Designing a nanobody against ribonuclease VapC

The target is the bacterial ribonuclease VapC: MNDYVLDTSALLAYIENEEGAEEVETLLVNALEDTNTIYISTVTAIEILYISIKEQGNAVAEDRLKLIEDLPLFQEPLSKELIRIVGEIKASKAMSFADACIAGLAKFRNAVLVHKDPEFEQIEEEVKQFKLKYKKNR

The starting nanobody, numbered sequentially along its chain: QVQLVETGGGLVQPGGSLRLSCTASGFTLSSYTTTWYRQAPGKQRELVAVIFSIGGKTNYTDSVRGRFTISRDNTKNMVYLQMNSLKPEDTAVYYCNVYSEGSWGQGTQVTVSS

Here is the predicted structure of the unmutated complex.
Amino acid sequence: MNDYVLDTSALLAYIENEEGAEEVETLLVNALEDTNTIYISTVTAIEILYISIKEQGNAVAEDRLKLIEDLPLFQEPLSKELIRIVGEIKASKAMSFADACIAGLAKFRNAVLVHKDPEFEQIEEEVKQFKLKYKKNR
Amino acid sequence: QVQLVETGGGLVQPGGSLRLSCTASGFTLSSYTTTWYRQAPGKQRELVAVIFSIGGKTNYTDSVRGRFTISRDNTKNMVYLQMNSLKPEDTAVYYCNVYSEGSWGQGTQVTVSS
Repeated sequence: MNDYVLDTSALLAYIENEEGAEEVETLLVNALEDTNTIYISTVTAIEILYISIKEQGNAVAEDRLKLIEDLPLFQEPLSKELIRIVGEIKASKAMSFADACIAGLAKFRNAVLVHKDPEFEQIEEEVKQFKLKYKKNR
Repeated sequence: QVQLVETGGGLVQPGGSLRLSCTASGFTLSSYTTTWYRQAPGKQRELVAVIFSIGGKTNYTDSVRGRFTISRDNTKNMVYLQMNSLKPEDTAVYYCNVYSEGSWGQGTQVTVSS
């Protein structure tokens, strides 16, 4: 039984019905069944808000915040416990502050990081990952 | 704030069918992920079915898959649970819920007995 962190890209894949949406939906159903916990950083909610405002306007962005509250997701604020973890990741990896926060949350919760962002390849040895863009035939 | 009302429960013989209804006052159900849960005496509440707000996709717990169908009628602002091939283990109080709210209504009793 694993717990999960959804990166911003994974949550957007669900919201916009992109490739990977079905995998995220399976995790959401499992969370409704209480078989695992899905976390998101509050940073993810912030990113969805500003991406949606810039690309589609305030009404869509507000609808998406309501959608996030509608889903079985536990929003984790940046806490004192995350300072060292996130800071060390940001100092040693070439990733955005937002991605460092999200990766740090996954490390803190010993959770599988679900994403479509190659930036997280830098931390594969520290954080278990589920890459959504994994549909290629062999 | 959000008020959901379940109806349609009753006493039915094994193998029978019931259709539960969930209605809401003051808001539009199609904007929400709606779930049916059930709770038998002395047991924990368990998920039965879900219809997601995005895409209207549906899913079910394994014990009811193929027997129960969740659906939504947006013109009537209703969510339904069609229950076929009912078994005694389906006996429970059934609740519809919108995940974002923490309060539960009274539910509707379904009793399956020979």

All structures here are computed rather than measured, and each change in binding reflects how a structure prediction model scores that variant's interface.

What happens when the starting design, the first parent, receives N59D/Y99S in CDR2 and CDR3?

Result: The pair is predicted to destabilize the complex severely. In the parent, N59 rests against target V29, and Y99 lies across target L32, L71 and P72. The variant has no reliable pose. Burying a charge beside valine or losing the aromatic ring could be costly, but the two cannot be separated here.

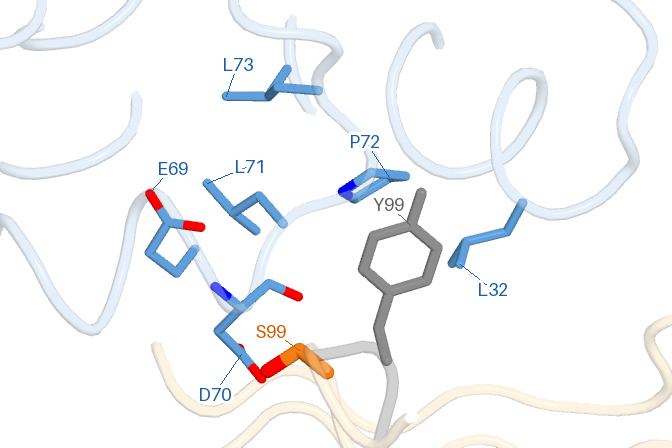
Y99S, overlaid on the parent's pose near target L32, L71 and P72, with the old side chain gray, the new one orange and target residues blue. In every panel, a dashed line is a polar contact in that particular model; some don't hold up in repeat predictions, and the text doesn't count them.

How does the nanobody fare with Y99F alone?

Result: Computed binding falls sharply. Phenylalanine keeps the ring that met target L32, L71 and P72 and lacks only the hydroxyl, yet the model cannot place this variant with confidence. The parent's contacts do not explain so large an effect.

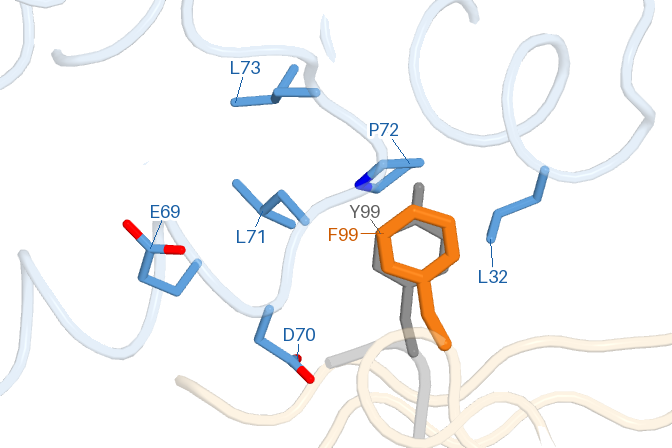
Y99F beside target L32, D70, L71 and P72.

What does V50W/S53K do in CDR2?

Result: It is predicted to be strongly deleterious. Binder V50 sits against target L32, while S53 only grazes target L67 and D70. Both replacements are much larger and may crowd the interface, though without a dependable pose neither can be singled out.

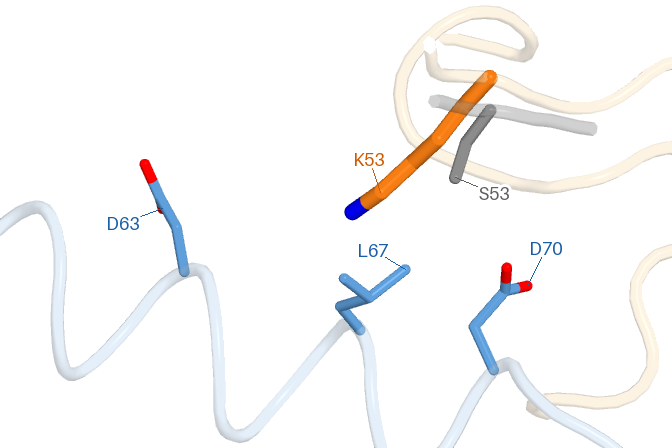
S53K, overlaid on the parent's pose near target D63, L67 and D70.

Does it matter which basic residue CDR2 carries, as in K57R?

Result: K57R is predicted to stabilize the complex. The lysine simply lay against target E25. Arginine forms a salt bridge with E25, packs against target Y14, and hydrogen bonds to both its backbone and its side chain. The broad guanidinium group, with its several donors, probably bridges these residues more readily than lysine's amine. This variant becomes the parent.

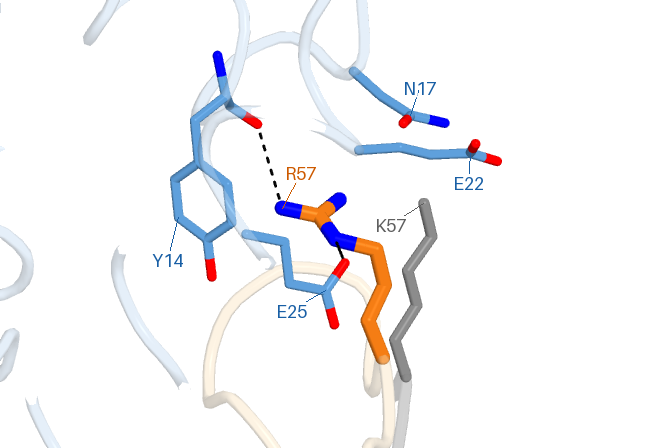
K57R with target Y14, N17, E22 and E25.

What follows from Y99N in CDR3?

Result: The substitution is predicted to be neutral. The ring's packing on target L32, L71 and P72 gives way to hydrogen bonds from asparagine to the backbone of target D70 and L71. The polar contacts seem to compensate for the lost nonpolar ones, and the parent stays.

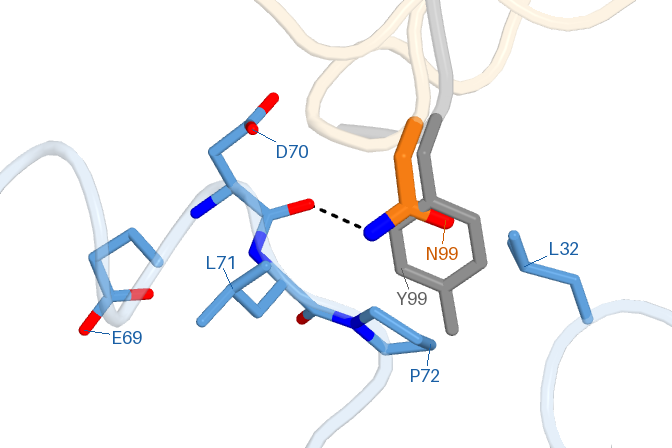
Y99N among target L32, D70, L71 and P72.

How does Y32R in CDR1 compare with the parent?

Result: Computed binding is about the same. Binder Y32 hardly reaches target D70, whereas arginine lies against it and forms a salt bridge. Binder T33 and S100 gain hydrogen bonds to D70, but S53 loses its own. Rearranging the partners of this aspartate apparently brings no net benefit, and Y32R is not kept.

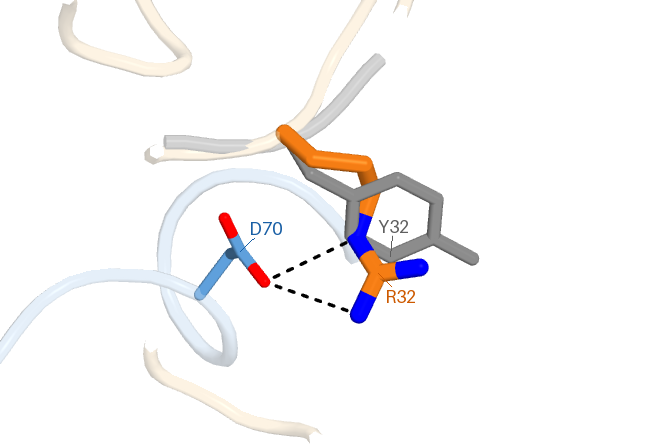
Y32R next to target D70.

What is the effect of F52Y/V98P, spanning CDR2 and CDR3?

Result: The predicted loss is large. In the parent, F52 nestles among target E25, L28, V29, L32 and L71, while V98 makes no lasting contact. No trustworthy pose emerges for the variant. A hydroxyl may fit poorly in that mostly nonpolar patch, or proline may distort CDR3.

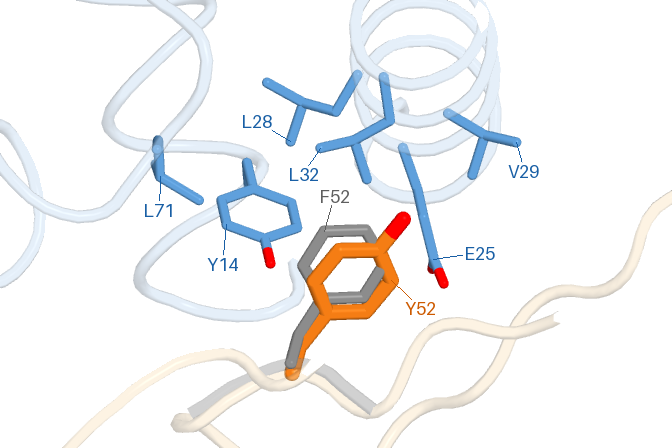
F52Y, overlaid on the parent's pose near target E25, L28, V29, L32 and L71.

How does CDR3 respond to Y99N/E101L?

Result: Together they are predicted to be beneficial. Binder N99 retains only the packing on target L32, and T35 loses its contact there, while S100 now lies against target D70 and hydrogen bonds to it. Since Y99N alone was neutral, E101L appears to make the difference, although residue 101 has no persistent target contact before or after. Removing a negative charge may help the loop approach D70. Both substitutions enter the parent.

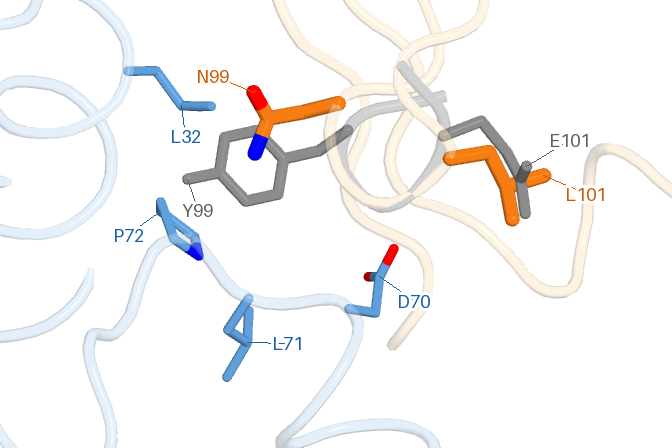
Y99N/E101L with target L32, D70, L71 and P72.

What comes of exchanging one isomer for another with I54L in CDR2?

Result: Computed binding goes up. Both side chains pack against target Y14, I15 and L67, so the contacts alone do not account for the gain. Leucine branches farther from the backbone and may fit this hydrophobic patch more comfortably. I54L is carried forward.

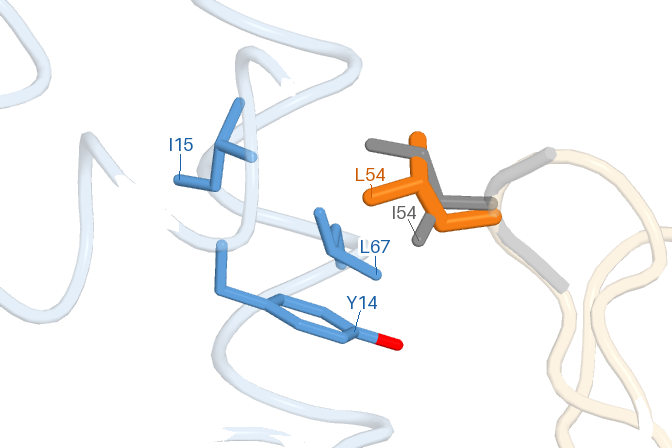
I54L against target Y14, I15 and L67.

Where does L54V/T58E, also in CDR2, leave the design?

Result: This variant is far inferior by the score. Valine still meets target Y14 and L67 but no longer reaches I15. Binder residue 58 only brushes target E25 in either form, though glutamate brings a like charge near it. Lost packing and repulsion could both contribute.

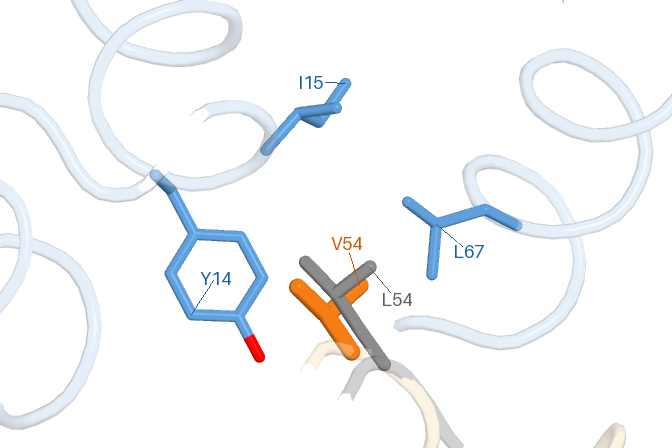
L54V with target Y14, I15 and L67.

What if N99Y returns the original tyrosine to CDR3?

Result: The score shows no real change. Tyrosine again covers target L71 and P72 as well as L32, yet the wider contact earns nothing. This supports crediting the earlier CDR3 gain to E101L. The parent keeps N99.

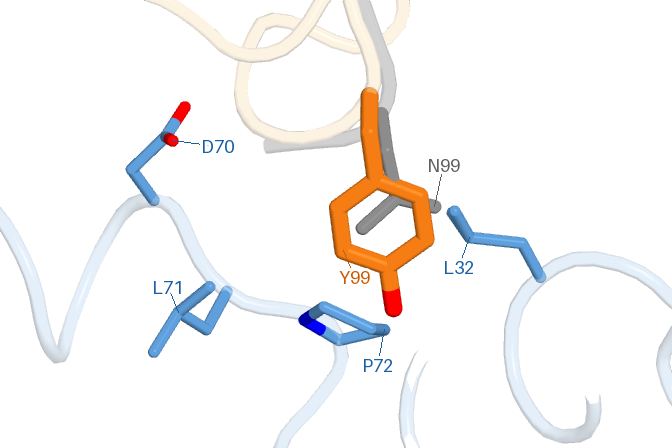
N99Y beside target L32, D70, L71 and P72.

And what does the combination L54V/N99Y do?

Result: It is predicted to destabilize the complex. Binder Y99 regains target L71 and P72, and F52 also picks up L71, but V54 again falls short of target I15. Because N99Y alone was neutral, the shorter side chain at 54 is the likely cause. The loss is milder than with L54V/T58E, suggesting that T58E carried a cost of its own.

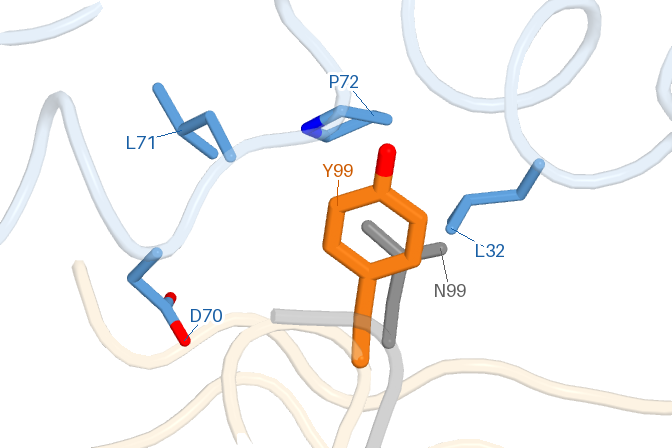
N99Y with target L32, D70, L71 and P72.

How does the parent take Y32Q in CDR1?

Result: Computed binding goes down. Glutamine, like tyrosine, only skims target D70, and the contact changes occur in CDR3. Binder N99 gains a hydrogen bond to the backbone of target L71, while S100 loses both its hydrogen bond and its packing with D70. Residue 32 may therefore act indirectly, by influencing how the neighboring loop sits.

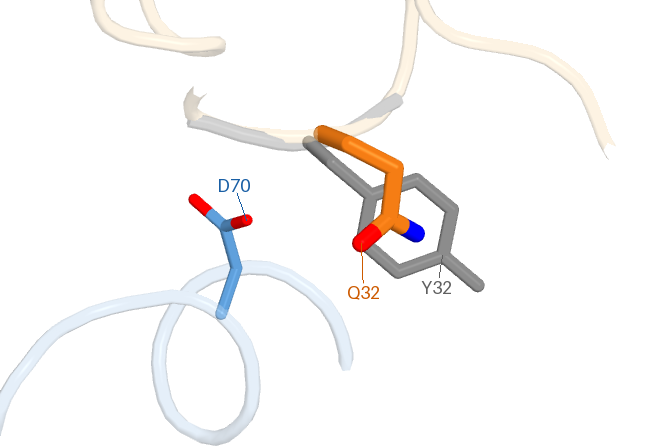
Y32Q near target D70.

What do the CDR1 substitutions Y32L/T35Q bring?

Result: They bring a large predicted loss. The new leucine packs against target D70, and Q35 touches target L32 as threonine did, but the nanobody shifts on the target. Binder F52 leaves target L32 and meets Y14, and S100 lets go of D70. The longer glutamine may push the surfaces out of register, though this step does not isolate it.

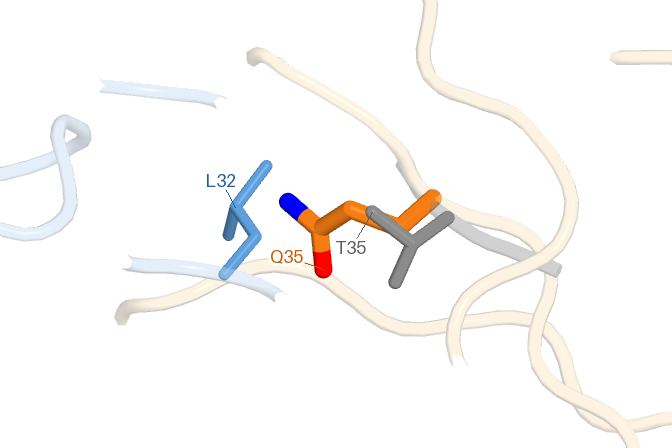
T35Q beside target L32.

What happens with R57L in CDR2?

Result: R57L is predicted to be highly deleterious. Arginine supplied a salt bridge to target E25, along with packing and a backbone hydrogen bond at target Y14. Leucine holds no stable contact with the target at all. Taken with K57R, this suggests that the site rewards reach, positive charge and hydrogen bond donors.

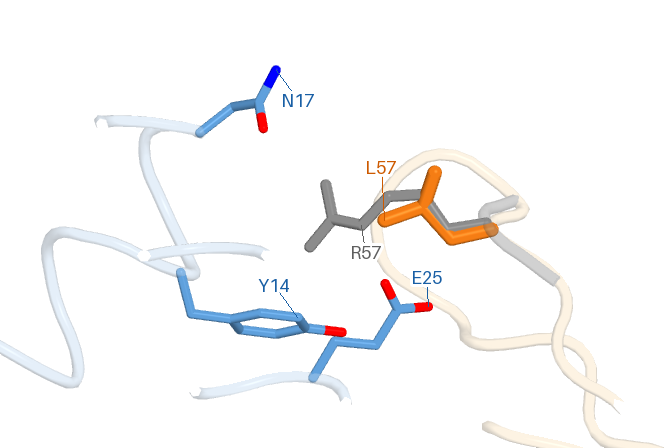
R57L with target Y14, N17 and E25.

How does F52Y/S100T, in CDR2 and CDR3, perform?

Result: Computed binding drops steeply. The parent's F52 contacts target E25, L28, V29 and L32, and its S100 hydrogen bonds to target D70, but the variant finds no convincing pose. Both variants containing F52Y behave this way, which casts suspicion on the added hydroxyl. Each carries another substitution, however, and threonine's extra methyl could also interfere here.

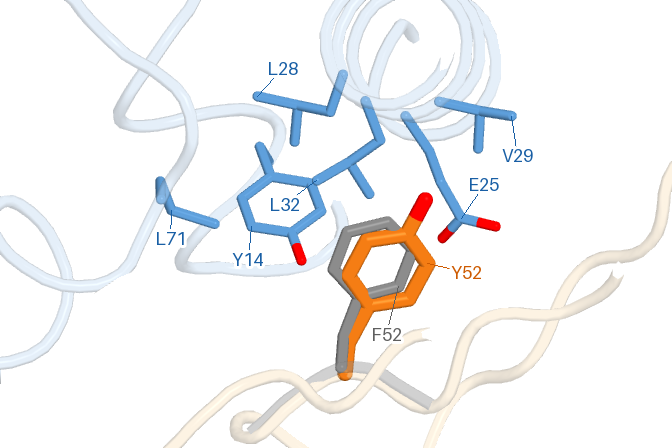
F52Y, overlaid on the parent's pose near target E25, L28, V29 and L32.

What is the outcome of S31A/T33F in CDR1?

Result: The pair is predicted to destabilize the complex greatly. Alanine gives up the faint contact of binder S31 with target D70. Phenylalanine replaces the hydrogen bonds between T33 and D70 with packing on target L32, D70, L71 and P72. Binder Y32 and N99 gain contacts with D70, and F52 with target Y14, but Y37, V50 and F52 all lose their hold on target L32. The bulky ring plausibly displaces them, although it is not tested alone.

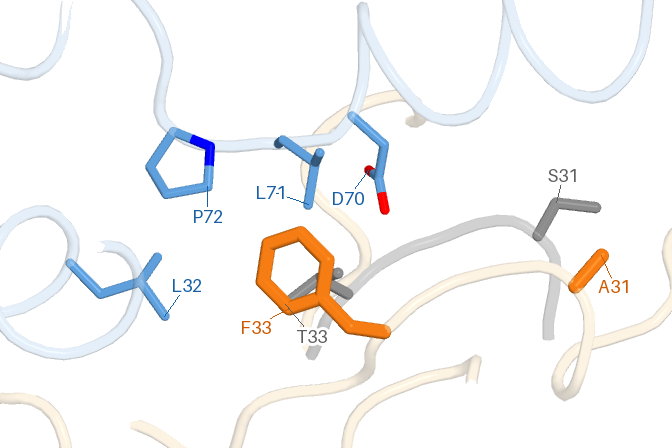
S31A/T33F with target L32, D70, L71 and P72.

The best design overall carries I54L/K57R/Y99N/E101L, with a confidently modelled interface and a large predicted gain over the start.

Its sequence is: QVQLVETGGGLVQPGGSLRLSCTASGFTLSSYTTTWYRQAPGKQRELVAVIFSLGGRTNYTDSVRGRFTISRDNTKNMVYLQMNSLKPEDTAVYYCNVNSLGSWGQGTQVTVSS

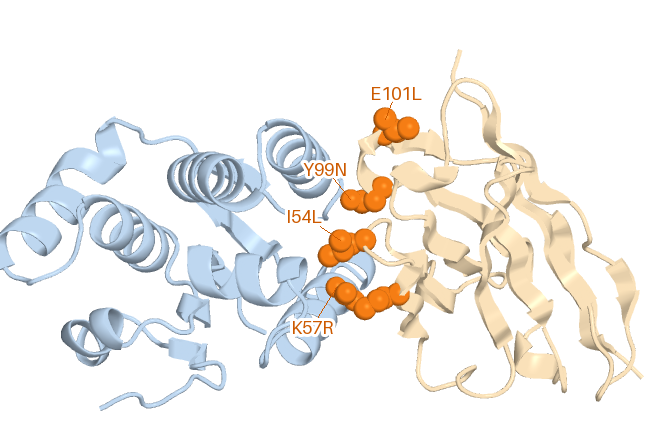
The whole final complex, with the target pale blue, the nanobody pale orange and side chains that differ from the start as orange spheres.

Against VapC, the predictions favor a snug fit around the helix bearing target E25, L28, V29 and L32. Binder F52 supplies a nonpolar ring across these residues, and T35 and V50 sit compactly against L32. In the framework, Y37 hydrogen bonds to the backbone of target L32, and L47 rests on target E33. At the patch formed by target Y14, I15 and L67, leucine at binder position 54 scores better than isoleucine, and valine appears too short.

The target's acidic residues are best matched, in these models, by hydrogen bond donors. Arginine at binder position 57 links target E25 to Y14, with N59 also bonding to E25, while the small hydroxyl side chains of binder T33, S53 and S100 engage target D70. Binder position 99 accepts asparagine or tyrosine, and leucine is preferred to glutamate at 101.

The predictions argue against leucine at binder position 57, phenylalanine at 99 and glutamine at 32. On the less certain evidence of paired substitutions, they also discourage bulk at 33, 35 and 50, a hydroxyl on the ring at 52, and acidic side chains at 58 and 59.